# Binding a groove on a cyclophilin: a minibinder case study

The target is peptidyl-prolyl cis-trans isomerase H from *Neurospora crassa*, an enzyme that interconverts the cis and trans forms of proline peptide bonds. The binder is a 64-residue minibinder.

Target sequence: MAPTVLPASGNPLVFFDITLGGEPLGRITFELFKDVVPRTAENFRQFCTGESKNNLGRPQGYKGSKFHRIIPNFMCQGGDFLNGDGTGSTCIYGTKSFADENFLLKHDTPGLLSMANAGPNTNGSQFFITTVPTPFLDGKHVVFGKVVDGMDVVKKMENTKTGYRGKDVPNLDVVIAQCGEM

Starting binder sequence: MEERIRQIQEEVERDPSLENLERAGNILDFIRDQYPGSDDPALMRKIESLMRELAERIRRKRRQ

Modelled complex:
Amino acid sequence: MAPTVLPASGNPLVFFDITLGGEPLGRITFELFKDVVPRTAENFRQFCTGESKNNLGRPQGYKGSKFHRIIPNFMCQGGDFLNGDGTGSTCIYGTKSFADENFLLKHDTPGLLSMANAGPNTNGSQFFITTVPTPFLDGKHVVFGKVVDGMDVVKKMENTKTGYRGKDVPNLDVVIAQCGEM
Amino acid sequence: MEERIRQIQEEVERDPSLENLERAGNILDFIRDQYPGSDDPALMRKIESLMRELAERIRRKRRQ
């Protein structure tokens, strides 16, 4: 593994190795904004490393999970490692969900990590990666990170065909084959 | 949010292609999924009304 240069802020770097239909697409590397949203960043980080344990004491997290909803010119959504279809969520804090930490960061560029939710204070494991600015989500979804490398992989994911297996569902699985902290 | 819904309406007027209508519906569906217990029920009713309108326009285009 090549040496990793930490961001100037000391924020964690995490990665996804993505496959499409079983074929490697490449690596996405994210900076997590621990300095702005430490609880939200830590939740995502632990699901990348597999440090979180489920109720049976087994590791849980994003490895092997898929992006279940992709909308071109908007975002790619994943993080439902329980059900794989957007109906499942959990968090590391021993509750079903956790509070909106703050809304200091805005959806003002492509390549941002933001929390999916089901209304106020319902953050869990599901997240999305923006592919355009999405300012209509400001104040509703917590931005907690950004792509620092591998935006070309995100664009390949965004352009995958959808619809044969359900609305916005990738026709070929887009899988986080490996993930971790750098 | 109300401004983004207005922008979506303007976008589908400017480009009423089947692809753009379907994408607009998918964005509105995402917004609705994120707020099933929204504190703004008038906004939710507006979203649902627009989605119904788009669905009918899509059906008409598919019949042609």

The structures and effects described here are computed by a prediction model, not measured, and real binding may differ.

The target site mixes greasy and polar surface. Strand residues I71, F74, M75 and F128 and helix residues F136 and L137 supply hydrophobic area. Around them lie R69, Q77, N73, N117, K140 and H141, with K167 and D168 side by side on a loop. A binder here must cover aromatic and aliphatic side chains while satisfying charges of both signs.

## N26S

The first mutation replaces asparagine with serine at position 26, on the binder's second helix. The model finds no dependable placement for the starting sequence, so N26 has no contacts that can be trusted.

Binding-wise, the N26S variant is predicted to be greatly improved, and S26 is carried forward. The binder now has a defined placement, in which S26 lies against target I71 and hydrogen-bonds to K167 and D168. Serine is small and polar, which plausibly suits a spot between an aliphatic side chain and a charged pair. Without a reliable earlier pose, the comparison cannot go further.

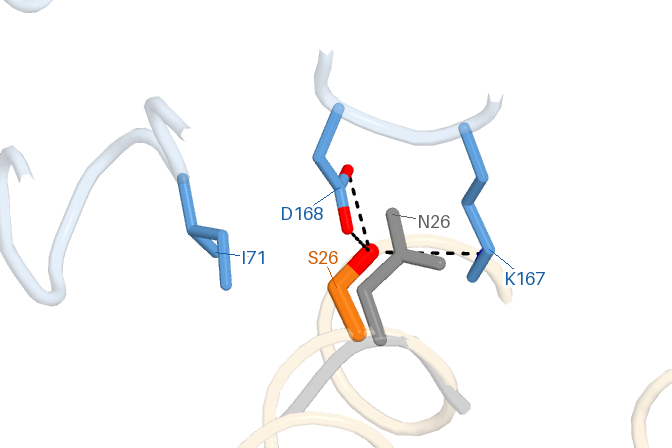
Close-up of N26S, with the old side chain gray, the new one orange and target residues I71, K167 and D168 blue. In every panel, a dashed line is a polar contact in that particular model; the text goes by what most predictions agree on, which may be fewer bonds.

## R4K

On the binder's first helix, R4 rests against target F136. The mutation substitutes lysine, keeping the positive charge on a differently shaped side chain.

According to the structural model, R4K increases binding to the target, and K4 joins the parent sequence. K4 makes the same contact with F136 as arginine did, so the listed contacts do not explain the gain.

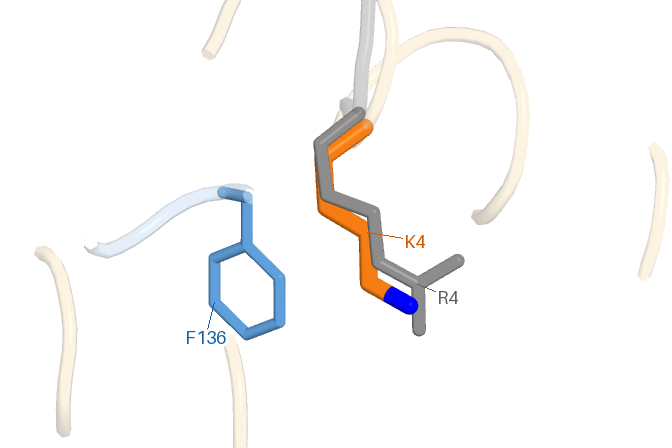
Close-up of R4K beside target residue F136.

## G25W

G25, on the second helix, has only a marginal contact with target K167. The mutation puts the largest natural side chain in place of the smallest.

Applied to this binder, G25W is predicted to be neutral for binding the target, and the parent sequence keeps G25. W25 does lie against K167, but a fuller contact brings no predicted benefit, perhaps because the added surface is largely exposed.

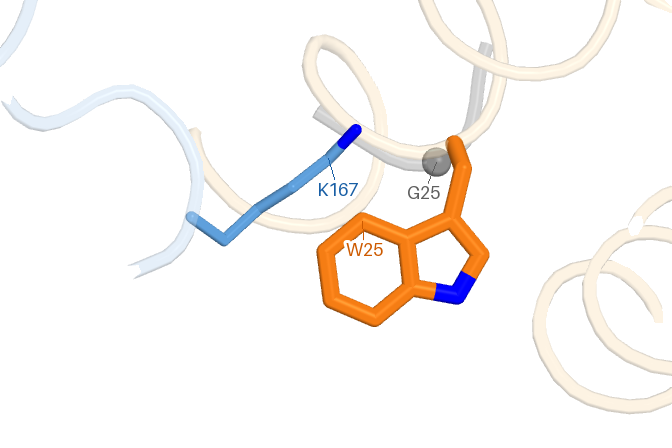
Close-up of G25W beside target residue K167.

## F30W/Q34T

This design changes two second-helix residues. F30 sits among target residues R69, F74, M75, F128, L137 and H141. Q34 contacts H141, hydrogen-bonds to it, and shares a backbone-to-backbone hydrogen bond with G119.

With F30W/Q34T, the overall complex is predicted to be more tightly bound, and both mutations are carried forward. W30 touches R69, I71, F74, L137 and H141 and gains a hydrogen bond to Q77. T34 keeps only light contacts with N117, A118, G119 and H141, while the binder's Y35 gains a hydrogen bond to H141. Tryptophan is both aromatic and able to hydrogen-bond, which may suit this mixed pocket, but the pair does not show how much each mutation contributes.

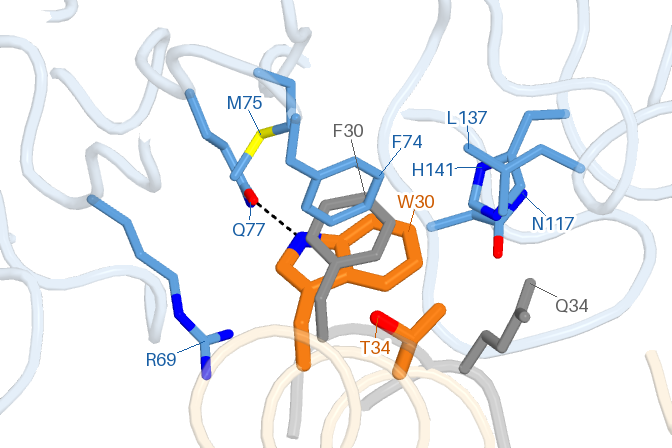
Close-up of F30W/Q34T with target residues R69, F74, M75, Q77, N117, L137 and H141.

## E10R

E10, on the first helix, has no steady contact with the target. The mutation reverses its charge.

Binding-wise, the E10R variant is predicted to be essentially unchanged, and E10 stays. R10 does not reach the target either, which fits the flat result. Elsewhere, the binder's D29 comes close to the like-charged D168, with no visible penalty.

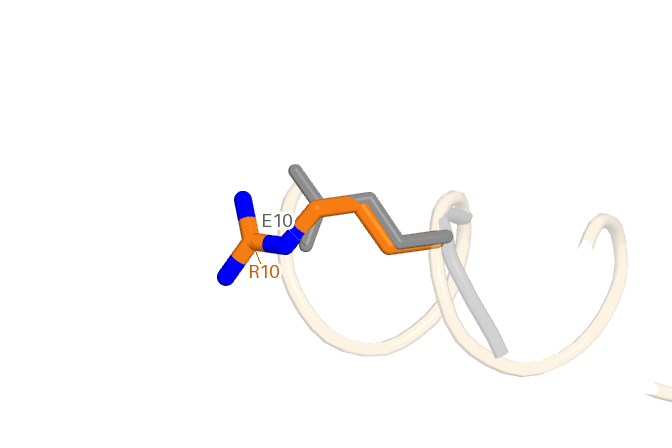
Close-up of E10R, with no target residue near enough to be drawn.

## D29S/W30F

Two neighbors on the second helix change here. D29 forms a salt bridge with target R69. W30 has the broad contacts described above, including its hydrogen bond to Q77.

According to the structural model, D29S/W30F decreases binding to the target, and the parent sequence stands. S29 only grazes R69. F30 regains M75 and F128 but gives up I71 and the bond to Q77. M1 loses K140 and Y35 loses its bond to H141, while S26 bonds to K167 and T34 settles on H141. Losing a charge pair and a polar contact could account for the drop, though the two mutations cannot be separated here.

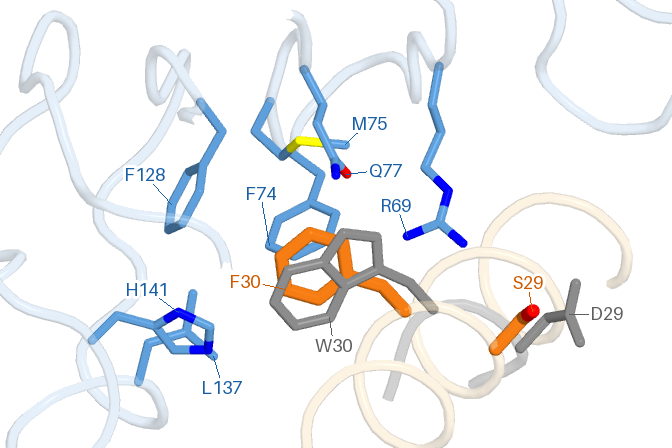
Close-up of D29S/W30F with target residues R69, F74, M75, Q77, F128, L137 and H141.

## T34I

T34 lightly touches target N117, A118, G119 and H141. Isoleucine is also branched, but bulkier and without the hydroxyl.

Applied to this binder, T34I is predicted to be detrimental to binding the target, so T34 stays. Yet I34 gains a backbone-to-backbone hydrogen bond with G119 and closer contact with H141, and W30 picks up M75 and F128 while losing H141. The contact list alone would not foretell a loss; a purely greasy side chain may simply suit this partly polar edge less well.

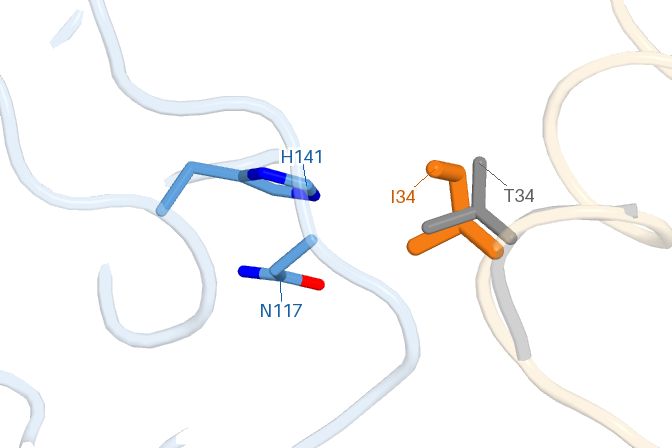
Close-up of T34I beside target residues N117 and H141.

## D29S/W30F/P41A

This design repeats D29S and W30F and adds P41A on the third helix. D29 pairs with R69, W30 fills the pocket and bonds to Q77, and P41 has no steady target contact.

With D29S/W30F/P41A, the overall complex is predicted to be more loosely bound, and none of the three is kept. S29 again only brushes R69, and F30 again lacks the bond to Q77. A41 touches nothing on the target. T34 gains bonds to G119 and H141, but Y35 loses its own to H141. The lost polar contacts at positions 29 and 30 are again a plausible cause.

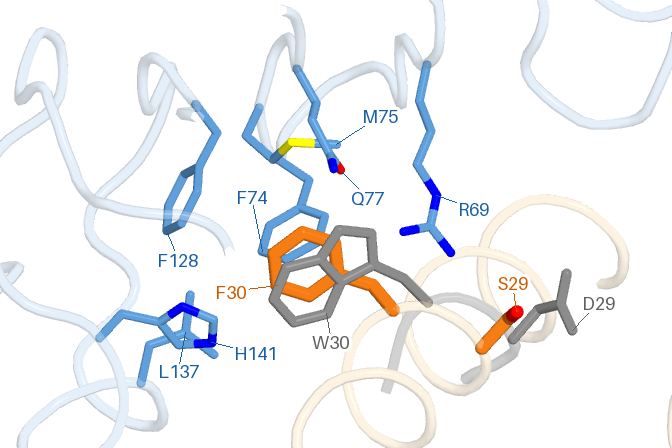
Close-up of D29S and W30F with target residues R69, F74, M75, Q77, F128, L137 and H141.

## I27V

I27, on the second helix, lies against target F74. Valine is one methylene shorter.

Binding-wise, the I27V variant is predicted to be about unchanged, and I27 stays. V27 keeps the contact with F74, so either branched aliphatic side chain seems adequate.

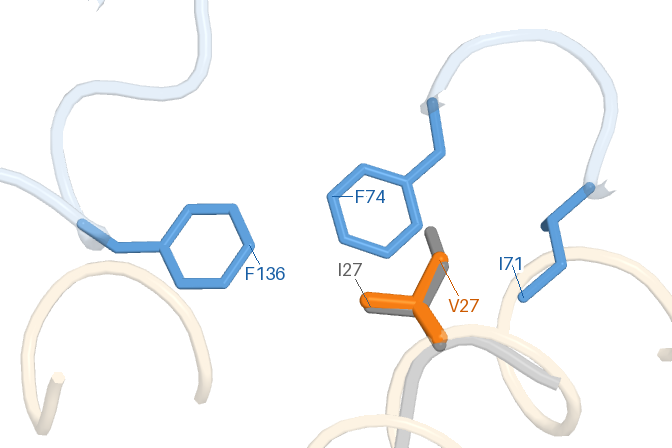
Close-up of I27V with target residues I71, F74 and F136.

## K4A/R23E/G25W

Three binder positions change together. K4 contacts target F136, R23 contacts N73, and G25 lies at the margin of K167.

According to the structural model, K4A/R23E/G25W greatly decreases binding to the target, and the parent sequence is retained. A4 still meets F136, E23 adds a hydrogen bond to N73, and W25 covers K167, so the direct contacts look no poorer. D29, however, now sits near the like-charged D168. The loss of two positive charges from the binder may matter, but the blame cannot be divided.

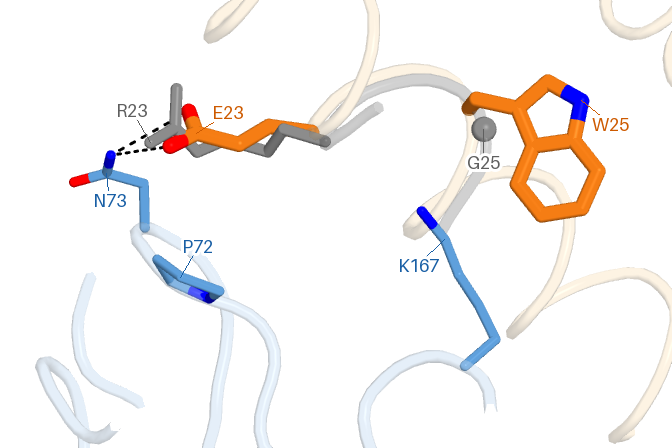
Close-up of R23E and G25W with target residues P72, N73 and K167.

## R23A/S26A/I31V

All three mutations trim second-helix side chains. R23 contacts target N73; S26 touches I71 and bonds to D168; I31 lies against F136.

Applied to this binder, R23A/S26A/I31V is predicted to be detrimental to binding the target, and none is kept. A23 has no steady contact, A26 keeps I71 but loses the bond to D168, and V31 hardly reaches F136. Each truncation costs a contact, a likely collective reason for the decline.

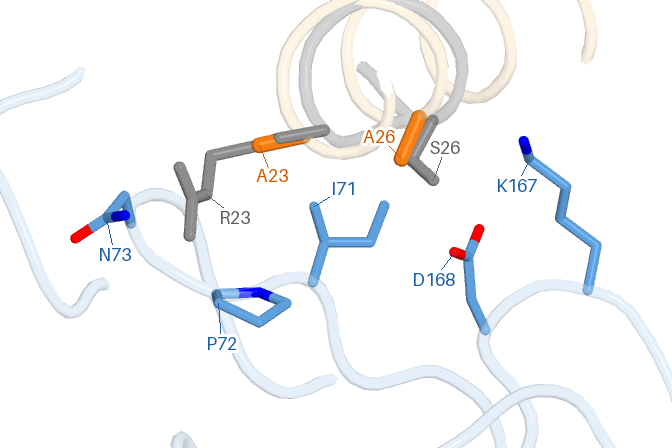
Close-up of R23A and S26A with target residues I71, P72, N73, K167 and D168.

## R23N/G25D/D29S

Three second-helix positions change. R23 contacts target N73, G25 grazes K167, and D29 forms its salt bridge with R69.

With R23N/G25D/D29S, the overall complex is predicted to be more tightly bound, and all three mutations enter the parent sequence. N23 hydrogen-bonds to the backbone of P72, D25 forms a salt bridge with K167, and S29 bonds to R69 while touching K167. An acid opposite a lysine is a natural charge match, but the three contributions remain unseparated.

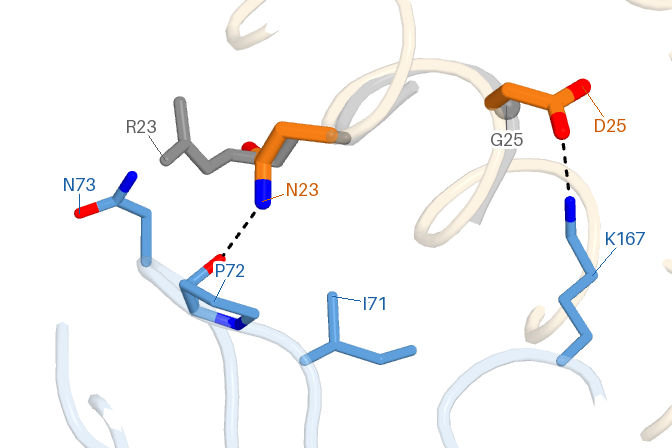
Close-up of R23N and G25D with target residues I71, P72, N73 and K167.

## W30F

W30 touches target R69, I71, F74, L137 and H141 and bonds to Q77. Here phenylalanine replaces it alone.

Binding-wise, the W30F variant is predicted to be impaired, and W30 stays. F30 gains M75 and F128 but loses I71 and the bond to Q77. S29 also loses R69 and K167, and M1 loses K140, despite new contacts from S26, T34 and P36. The isolated swap suggests that tryptophan's larger, partly polar side chain is worth keeping.

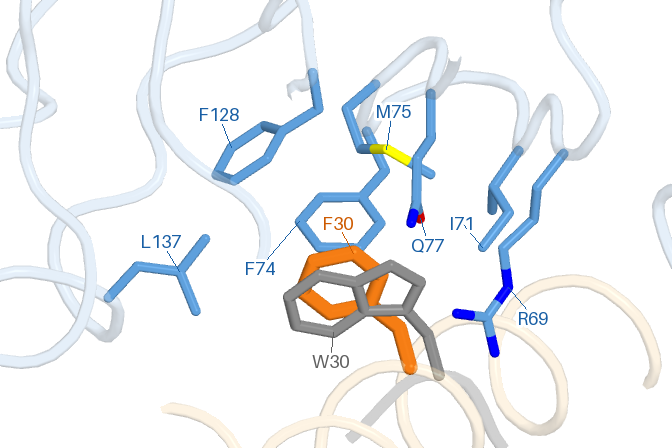
Close-up of W30F with target residues R69, I71, F74, M75, Q77, F128 and L137.

## I27V, with N23, D25 and S29 in place

The same conservative mutation is applied to the updated parent sequence, where I27 still lies against target F74.

According to the structural model, I27V leaves binding to the target essentially unaffected, and I27 is retained. V27 again keeps F74, consistent with a site that tolerates a small change in aliphatic size.

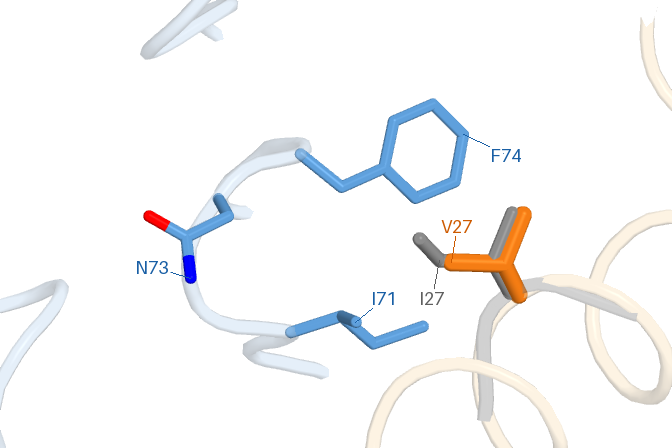
Close-up of I27V with target residues I71, N73 and F74.

## I8L/I27V/W30F

I8, on the first helix, has no steady target contact; I27 touches F74; W30 spans the pocket and bonds to Q77.

Applied to this binder, I8L/I27V/W30F is predicted to be detrimental to binding the target, and the parent sequence is unchanged. L8 remains out of contact, and V27 touches F136 as well as F74. F30 loses the bond to Q77, S29 loses K167, and Y35 loses H141, although E22 and S26 gain bonds to K167. Since W30F alone is also unfavorable, it is the likeliest contributor.

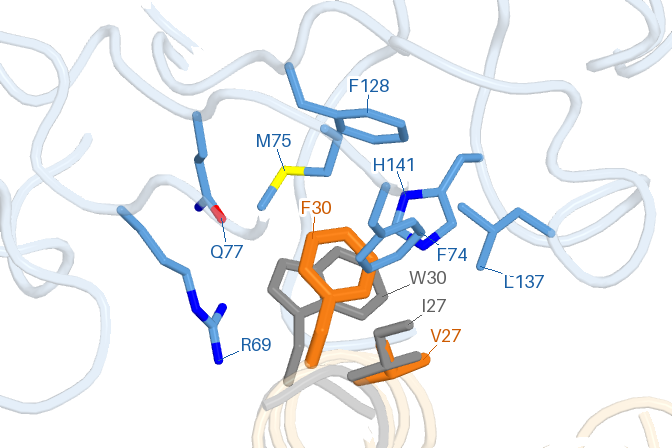
Close-up of I27V and W30F with target residues R69, F74, M75, Q77, F128, L137 and H141.

## I27W

I27 touches target F74. Tryptophan is far larger and aromatic.

With I27W, the overall complex is predicted to be much more loosely bound, so I27 stays. W27 reaches both F74 and F136, and S26 bonds to K167, but S29 loses its contact with K167. The extra aromatic contact does not pay; the side chain is probably too bulky for this position.

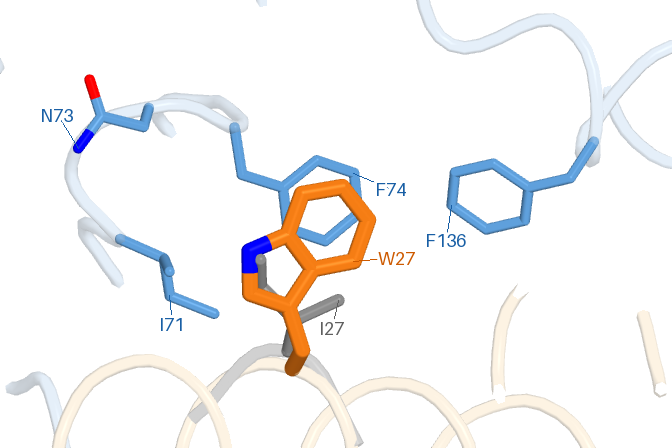
Close-up of I27W with target residues I71, N73, F74 and F136.

## The final design

The best predicted design is the parent sequence carrying R4K, R23N, G25D, N26S, D29S, F30W and Q34T. It is predicted to be far better than the start, with a confidently modelled interface.

Final binder sequence: MEEKIRQIQEEVERDPSLENLENADSILSWIRDTYPGSDDPALMRKIESLMRELAERIRRKRRQ

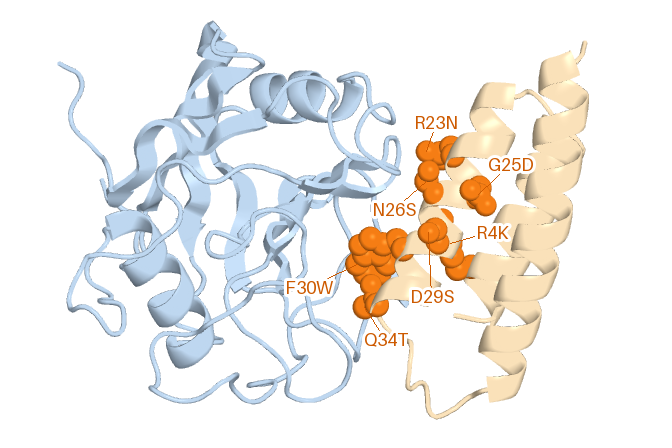
The whole final complex, target pale blue and binder pale orange, with the side chains that differ from the start as orange spheres.

## What this target wants from a binder

The predictions favor a second helix that carries most of the interface. Position 30 is its anchor: tryptophan, able to cover greasy surface and bond to Q77, is preferred to phenylalanine, including when that swap is tested alone. Position 27 wants a medium-sized aliphatic side chain; isoleucine and valine are equivalent, and tryptophan is to be avoided. Position 26 favors small, polar serine near I71, K167 and D168.

Position 25 tolerates glycine or tryptophan, while aspartate, facing K167, belongs to a favorable trio with N23 and S29. Those three are best treated as a set: D29S accompanies losses beside W30F but a gain beside R23N and G25D. At position 34, threonine is preferred to isoleucine; its advantage over glutamine is untested apart from F30W.

Lysine is favored over arginine at position 4, for reasons the contacts do not reveal. I31 against F136, D33 paired with R69, and Y35 beside K140 and H141 complete the modelled interface and are sensible to preserve, though only I31 has been varied, and only in a group. Above all, the predictions warn against equating more contact with better binding: G25W, T34I and I27W all add contacts without any predicted gain.